Substitutions in a nanobody against a Nocardiaceae UPF0311 protein

The target is the UPF0311 protein GCM10007304_32570 from Nocardiaceae, or possibly one domain of it. All structures and binding effects here are computed, not measured.

Target sequence: MGVAPLSTTHVTHLSVDVGDPIDLADTPDGARRLVPIVGGRATGAVLSGLVVPGAVDTQIRRTETHTDIDAAYAILTTDGERVYVRNRGIRVASAEDTASLAEGRTVDAARVYFRGFVRLETSVPRLAWMNDRLFVARGERYPTTVEIDVFTVD

Starting nanobody (VHH): QVQLVESGGGLVQAGGSLRLSCAASGRTFSIYIMGWFRQAPGKEREFVAAINWGGGSTYYADSVKGRFTISRDNAKNTVYLQMNSLKPEDTAVYYCAALTLESLRSPGDPYGYWGQGTQVTVSS

The two are predicted to dock like this:
């Protein structure tokens, strides 16, 4: 008897605008940098609107090839509703590609493993089903944006 | 406090263009998002377009995509709505709105500041 695969369903695409990173150098948990979140948009049948600025992605480079991602921010829907997003993940690539991404250069996304666990939470009744679901994300980092597809785990 | 004043409305024939302006004054440093809404007679106010003040990301209602463009001039504290290929269905009072750090204190109305509106009339 085989194990049934998990299924996923696409929920939204996030185009997150990012500012210049603030490097904090080596800290006890690793080389730390803060990447400001300065805006963005969500595009999808379920969740669409704008990213509220003012948050930060708190990154830790654990090794020359491995970066931890941890971002928390809000989306304002087109109807003025607020949705909490928390994306905790990893970005793994060669040492050269990891250094290039840190310098704000473009790297072919096919060479980069960028995945996260996402929480979506809200007090809005029509979206409250999100509170009781887990989500996963596939990300791509560009010089001024992070492009993220968000999927619910069914 | 933020004050918003719209201008640029008027009468235009179908297929024509108008450019709306919204000048912000007061504590404009606290503005996060500027938006345009519209309300036709007998209808609910509806979202048209919005822009992140800092990053410049934009979002549009489906009914105006490809025809309307929102932009900003931060030096003048002004947001614009360029409206092309206008249709009679675009006839409405257009309102500018601002989401600020202050307005985020309440989950009820994220756009805590609104202009008085400018009339746009599109004739057949």
């Amino acid at each position: 008897m085989g194990v049934a695969p998990l299924s996923t369903t696409h929920v939204t695409h996030l185009s997150v605008d990012v500012g210049d990173p603030i490097d904090l150098a080596d800290t006890p948990d690793g080389a730390r940098r803060l990447v400001p979140i300065v805006g963005g948009r969500a595009t999808g049948a379920v969740l669409s609107g704008l990213v509220v600025p003012g948050a930060v992605d708190t990154q830790i480079r654990r090794t020359e090839t491995h970066t931890d991602i941890d971002a928390a921010y809000a989306i304002l829907t087109t109807d003025g509703e607020r949705v909490y997003v928390r994306n905790r993940g990893i970005r793994v690539a060669s040492a050269e590609d990891t250094a290039s991404l840190a310098e704000g250069r473009t790297v072919d996304a096919a060479r980069v493993y960028f995945r996260g666990f996402v929480r979506l939470e809200t007090s809005v009744p029509r979206l409250a089903w999100m509170n009781d679901r887990l989500f996963v994300a596939r990300g791509e980092r560009y010089p001024t944006t992070v492009e993220i597809d968000v999927f619910t785990v069914d | 406090q933020v004050q918003l004043v719209e201008s640029g409305g008027g009468l235009v024939q179908a297929g024509g263009s108008l450019r709306l302006s919204c000048a912000a004054s007061g504590r404009t440093f606290s503005i996060y998002i500027m938006g345009w809404f519209r309300q036709a007679p007998g209808k609910e106010r509806e979202f048209v377009a919005a822009i992140n003040w800092g990053g410049g990301s934009t979002y549009y209602a489906d009914s105006v995509k490809g025809r309307f463009t929102i932009s900003r001039d931060n030096a003048k504290n002004t947001v614009y709505l360029q409206m092309n290929s206008l249709k009679p269905e675009d006839t409405a009072v257009y309102y500018c709105a601002a989401l600020t750090l202050e307005s985020l204190r309440s989950p009820g109305d994220p756009y805590g500041y609104w202009g008085q509106g400018t009339q746009v009339t599109v004739s057949s």

Residues are numbered sequentially along each chain, not by an antibody scheme. The starting design sits on a patch of strands and loops. In CDR1, Tyr32 rests on target Val52 and Pro53, and Ile33 on target Leu50, while framework Phe47 meets target Thr78. CDR2 hydrogen-bonds to target Asp17, Ser48 and the backbone of Gly40 and Val51. CDR3 covers target Leu76 and Gly80 and bonds through its own backbone to target Arg82.

Each mutant is made from the incumbent, the best design so far, and compared with it.

1. Problem: Binder Thr58, in CDR2, only grazes target Arg41 and Leu50. What would you expect Thr58→Asp to do to the strength of binding, if anything? Solution: It is predicted to strengthen it. Asp58 forms a salt bridge with target Arg41, so the likely gain comes from placing a negative charge beside a positive one. This mutant becomes the incumbent.

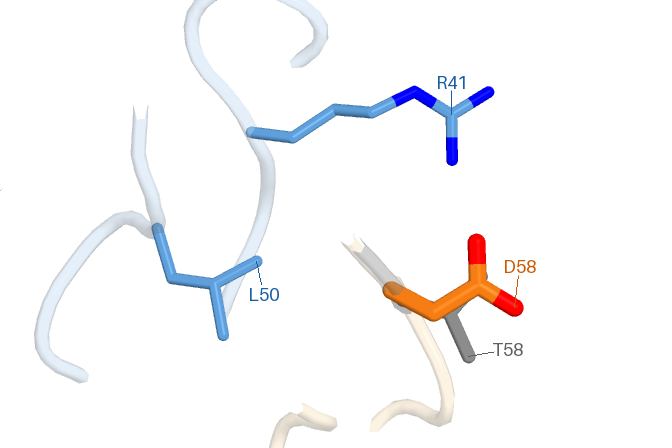
Thr58→Asp beside target Arg41 and Leu50, with the old side chain gray, the new one orange and target residues blue. In every panel, a dashed line is a polar contact in that particular model; a bond that most other predictions lack is treated as absent in the text.

2. Problem: Binder Leu104, in CDR3, hydrogen-bonds through its backbone to target Arg82. Does Leu104→Glu leave predicted binding better or worse than the incumbent's? Solution: Far worse. Glu104 holds no steady contact with the target. Binder Ser106 and Gly108 lose their backbone bonds to Arg82, and binder Pro110 leaves target Leu76. New contacts from binder Ile33 to Leu76 and binder Arg105 to Arg82 do not compensate. Instead of pairing with the arginine, the carboxylate seems to unsettle the loop.

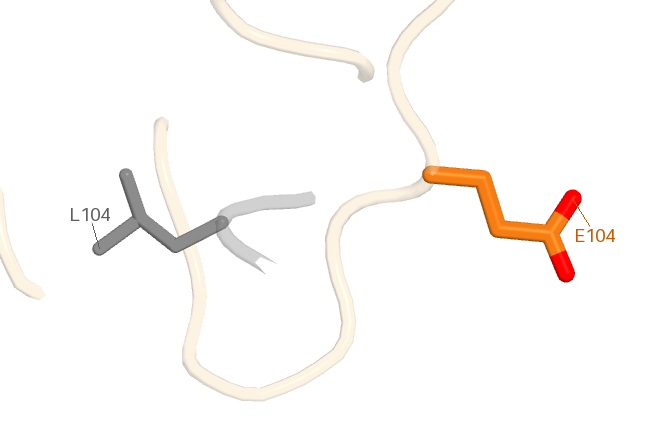
Leu104→Glu, with the old binder laid onto the new pose and no target residue near enough to draw.

3. Problem: Binder Asn52, in CDR2, lies against target Gly39 and hydrogen-bonds to the backbone of Gly40 and Val51. Could Asn52→Asp boost predicted affinity? Solution: No, it is predicted to reduce binding sharply. The mutant cannot be placed reliably on the target. Aspartate keeps the shape of asparagine but lacks its hydrogen-bond donor, and may be repelled by backbone carbonyls and nearby target Asp17.

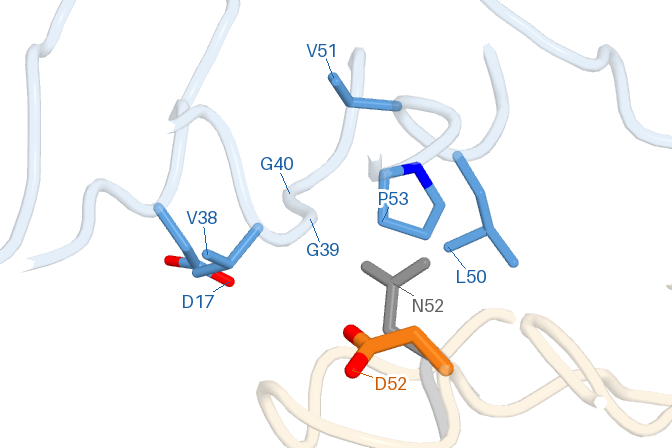
Asn52→Asp among target Asp17, Gly39, Gly40, Leu50 and Val51.

4. Problem: Binder Tyr59, in CDR2, hydrogen-bonds to target Ser48 and lies across Ser48, Gly49, Leu50 and Thr78. What is the expected affinity change for Tyr59→Pro? Solution: A large decrease. No trustworthy bound arrangement emerges. Proline lacks a backbone NH and restricts the chain's angles, so it may distort the stretch that carries binder Ser57 and Asp58.

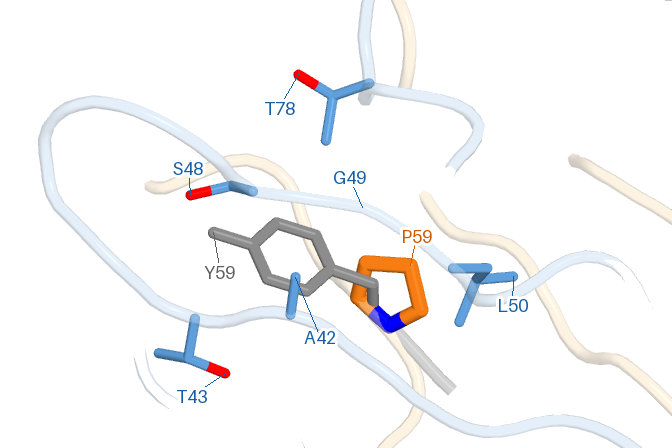
Tyr59→Pro laid onto the earlier pose, near target Ser48, Gly49, Leu50 and Thr78.

5. Problem: Binder Asn52 touches target Gly39 and bonds to the backbone of Gly40 and Val51. Up, down or flat: how does Asn52→Leu affect predicted binding? Solution: Down. Leu52 leans on target Leu50 and Pro53 but cannot make the amide's hydrogen bonds. Binder Ser57 gains a bond to the Gly40 backbone and binder Ser103 a backbone bond to target Arg82, while binder Tyr111 leaves target Leu76. Taken with the aspartate mutant, this suggests the site needs a neutral, polar group.

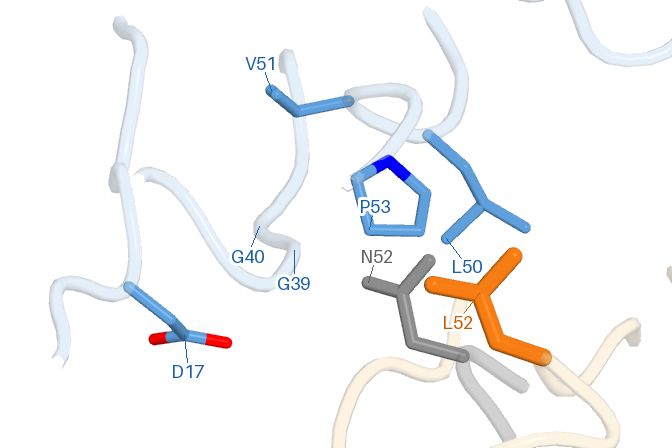
Asn52→Leu among target Gly39, Gly40, Leu50, Val51 and Pro53.

6. Problem: Binder Ser106, in CDR3, makes a backbone hydrogen bond to target Arg82. What would you expect Ser106→Gln to do to binding strength? Solution: Probably nothing. Gln106 keeps that bond and adds no contact, presumably because its side chain points away from the target. The incumbent stays.

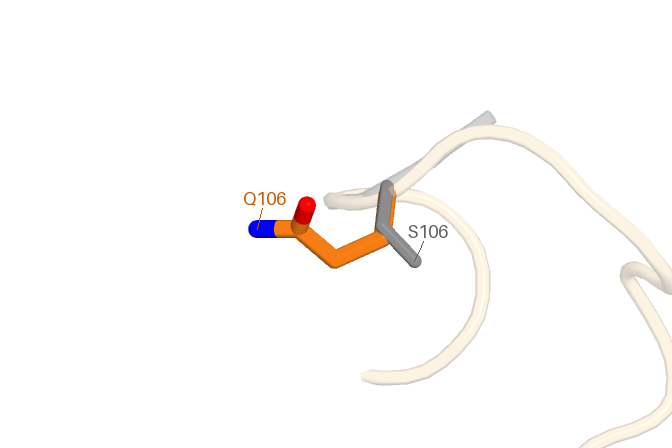
Ser106→Gln, with no target residue near enough to draw.

7. Problem: Binder Ser106 meets target Arg82 through its main chain. Does Ser106→Ala leave predicted binding better or worse than the incumbent's? Solution: Neither; computed binding looks about equal. Ala106 makes the same backbone bond. Lengthening the side chain and removing its hydroxyl both matter little, so the backbone appears to do the work. Serine is retained.

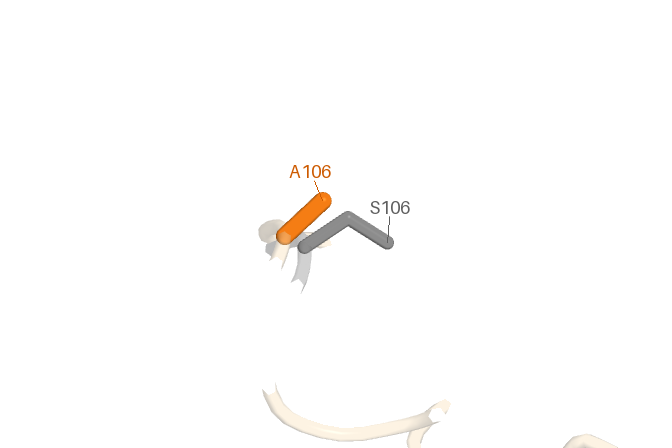
Ser106→Ala, with no target residue within drawing range.

8. Problem: Binder Leu104 engages target Arg82 with a backbone bond. Could Leu104→Arg boost predicted affinity? Solution: No, it is expected to reduce binding. Arg104 merely brushes Arg82, and binder Gly108 loses its bond to that residue, though binder Pro110 gains one. Binder Leu99 and Pro110 leave target Leu76, while binder Ile33 and Leu99 pick up target Val52. Repulsion between the arginines may contribute, but glutamate also fares poorly, so charge of either sign seems unwelcome.

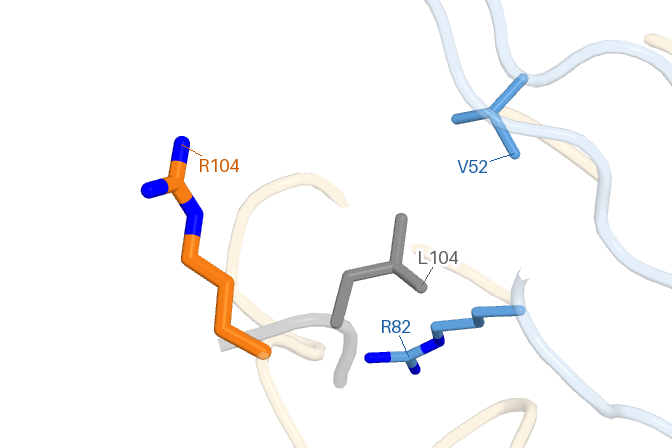
Leu104→Arg beside target Val52 and Arg82.

9. Problem: Binder Tyr59 bonds to target Ser48 and covers it along with Gly49, Leu50 and Thr78. What is the expected affinity change for Tyr59→Phe? Solution: None to speak of. Phe59 still rests against Ser48, Leu50 and Thr78, without the hydrogen bond or the Gly49 contact. The hydroxyl therefore seems to be worth little. The incumbent is unchanged.

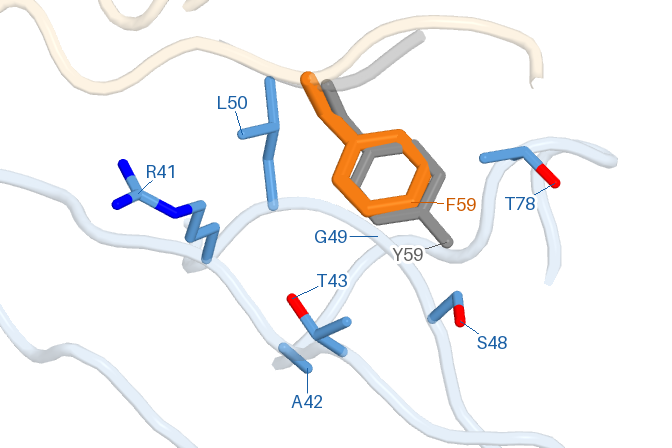
Tyr59→Phe near target Ser48, Gly49, Leu50 and Thr78.

10. Problem: Binder Tyr111, in CDR3, rests on target Leu76. Up, down or flat: how does Tyr111→Arg affect predicted binding? Solution: Down, by a wide margin. The mutant has no dependable placement on the target. A flexible, charged side chain is probably a poor cover for leucine, and the lost ring may also have supported CDR3.

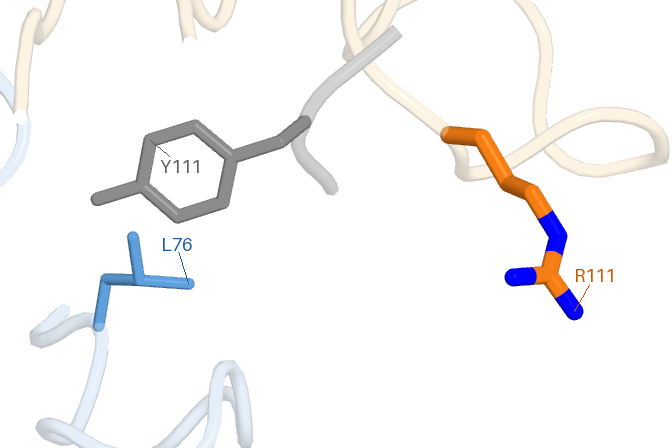
Tyr111→Arg laid onto the earlier pose, beside target Leu76.

11. Problem: Binder Ser57, in CDR2, hydrogen-bonds to target Asp17 and sits against Gly40. What would you expect Ser57→Val to do to binding strength? Solution: It is predicted to weaken it greatly. The modelled complex becomes too uncertain to read. Valine has no hydroxyl to offer Asp17, and its branched side chain may crowd the close approach to Gly40.

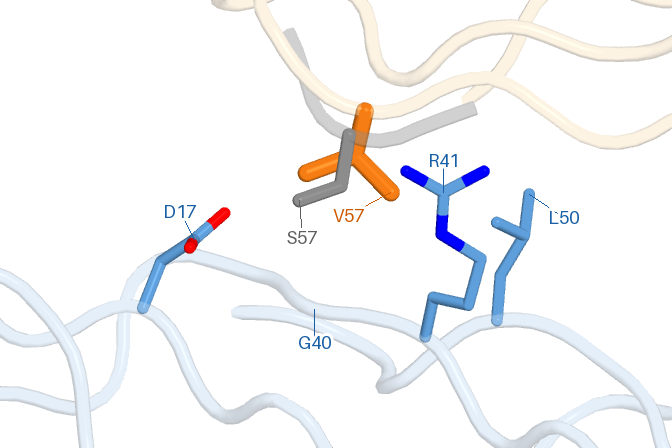
Ser57→Val near target Asp17, Gly40, Arg41 and Leu50.

12. Problem: Binder Leu104 has a backbone bond to target Arg82. Does Leu104→Phe leave predicted binding better or worse than the incumbent's? Solution: Better. Phe104 keeps the bond and settles against target Val52, Ala74 and Arg82, while binder Ser103 adds a backbone bond to Arg82. The ring apparently reaches a largely nonpolar patch that leucine leaves unfilled, which would also explain why charged residues do badly here. The new incumbent is Thr58→Asp/Leu104→Phe.

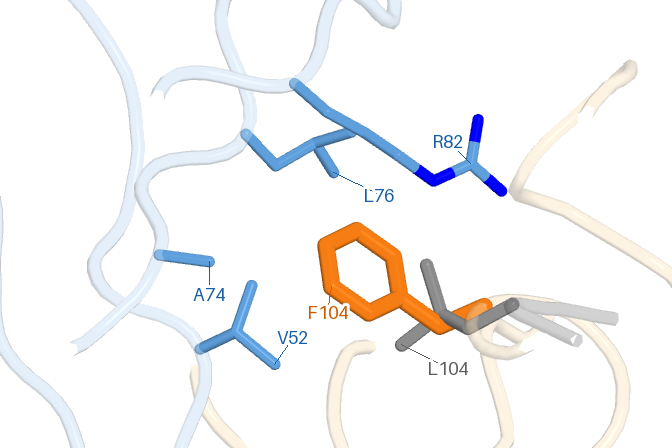
Leu104→Phe among target Val52, Ala74, Leu76 and Arg82.

13. Problem: Binder Ile33, in CDR1, presses against target Leu50. Could Ile33→Thr boost predicted affinity? Solution: No, it is predicted to reduce binding a great deal. Thr33 only skims target Leu50 and Pro53, and binder Asn52 loses its bond to the target Val51 backbone, although binder Pro110 gains contact with target Arg82. The smaller, more polar side chain probably loosens a hydrophobic contact that also helps position Asn52.

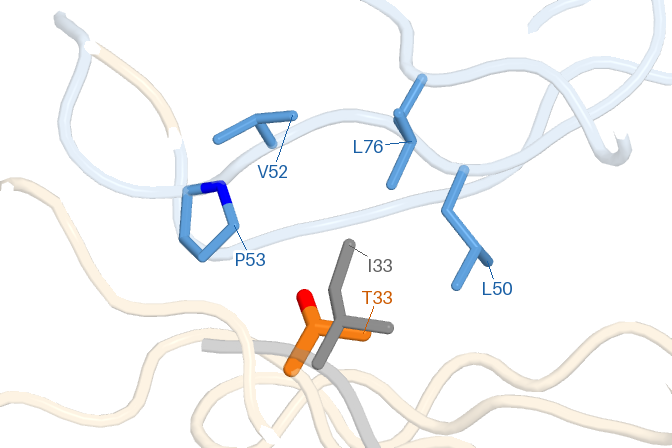
Ile33→Thr near target Leu50, Val52, Pro53 and Leu76.

14. Problem: Binder Pro110, in CDR3, nestles against target Leu76 and Gly80. What is the expected affinity change for Pro110→Arg? Solution: A large decrease. No convincing binding mode is found. Proline probably both stiffens the loop and fits a shallow surface, whereas arginine is long, mobile and brings positive charge near target Arg82.

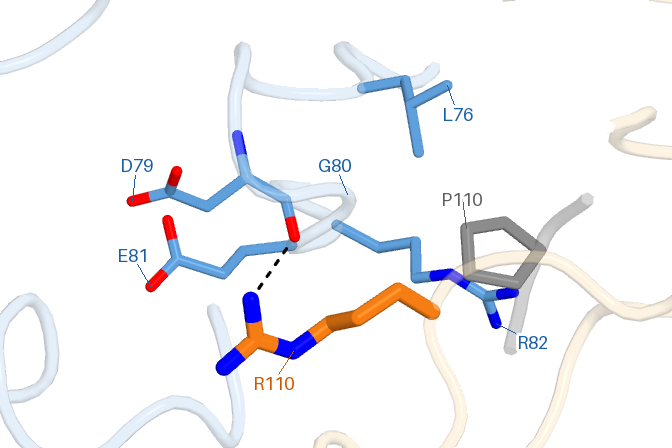
Pro110→Arg near target Leu76, Asp79, Gly80, Glu81 and Arg82.

15. Problem: Binder Tyr59 spans target Ser48, Gly49, Leu50 and Thr78, with a hydrogen bond to Ser48. Up, down or flat: how does Tyr59→Ala affect predicted binding? Solution: Up. Ala59 touches only Gly49 and Leu50. Binder Leu99 also leaves target Leu76, and binder Ser103 loses its bond to target Arg82, so the contacts do not explain the gain. Perhaps a small side chain lets CDR2 sit more easily, provided the backbone is free of proline's constraints. This mutant becomes the incumbent.

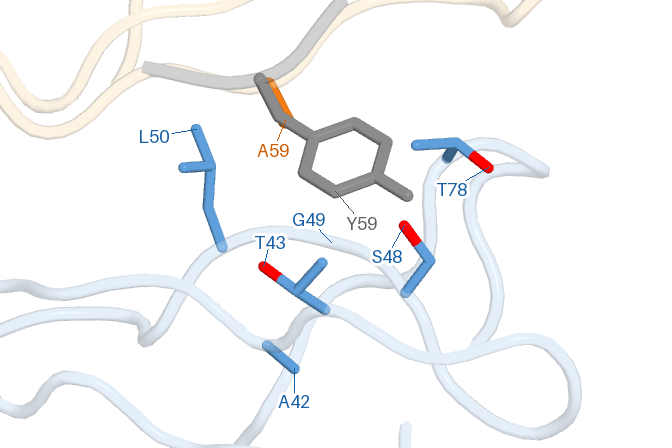
Tyr59→Ala near target Ser48, Gly49, Leu50 and Thr78.

The best design overall is Thr58→Asp/Tyr59→Ala/Leu104→Phe. It is predicted to bind far better than the starting design, and its interface is modelled with confidence.

Final sequence: QVQLVESGGGLVQAGGSLRLSCAASGRTFSIYIMGWFRQAPGKEREFVAAINWGGGSDAYADSVKGRFTISRDNAKNTVYLQMNSLKPEDTAVYYCAALTLESFRSPGDPYGYWGQGTQVTVSS

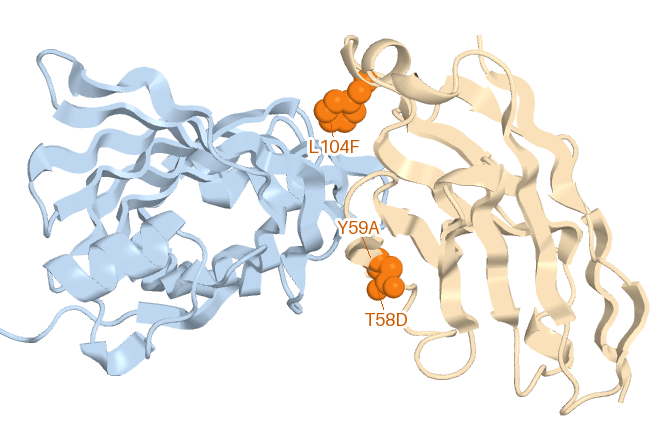
The whole final complex, with the target pale blue, the binder pale orange and the side chains that differ from the start as orange spheres.

Against this target, the predictions favor a polar CDR2 along the strand bearing Gly40. Binder position 52 calls for a neutral amide to meet the target backbone, 57 for a small hydroxyl to meet target Asp17, and 58 for an acid to pair with target Arg41. At 59, alanine is preferred to an aromatic ring.

They also favor nonpolar cover for the neighboring surface: isoleucine at binder position 33 on target Leu50, phenylalanine at 104 on target Val52 and Ala74, and Pro110 and Tyr111 on target Leu76. Binder Tyr32 and Phe47 keep their contacts but are untested. Target Arg82 is held largely by the CDR3 backbone, and position 106 accepts serine, alanine or glutamine.

The substitutions to avoid, by these predictions, are either charge at binder position 104, arginine at 110 or 111, aspartate or leucine at 52, valine at 57, threonine at 33 and proline at 59.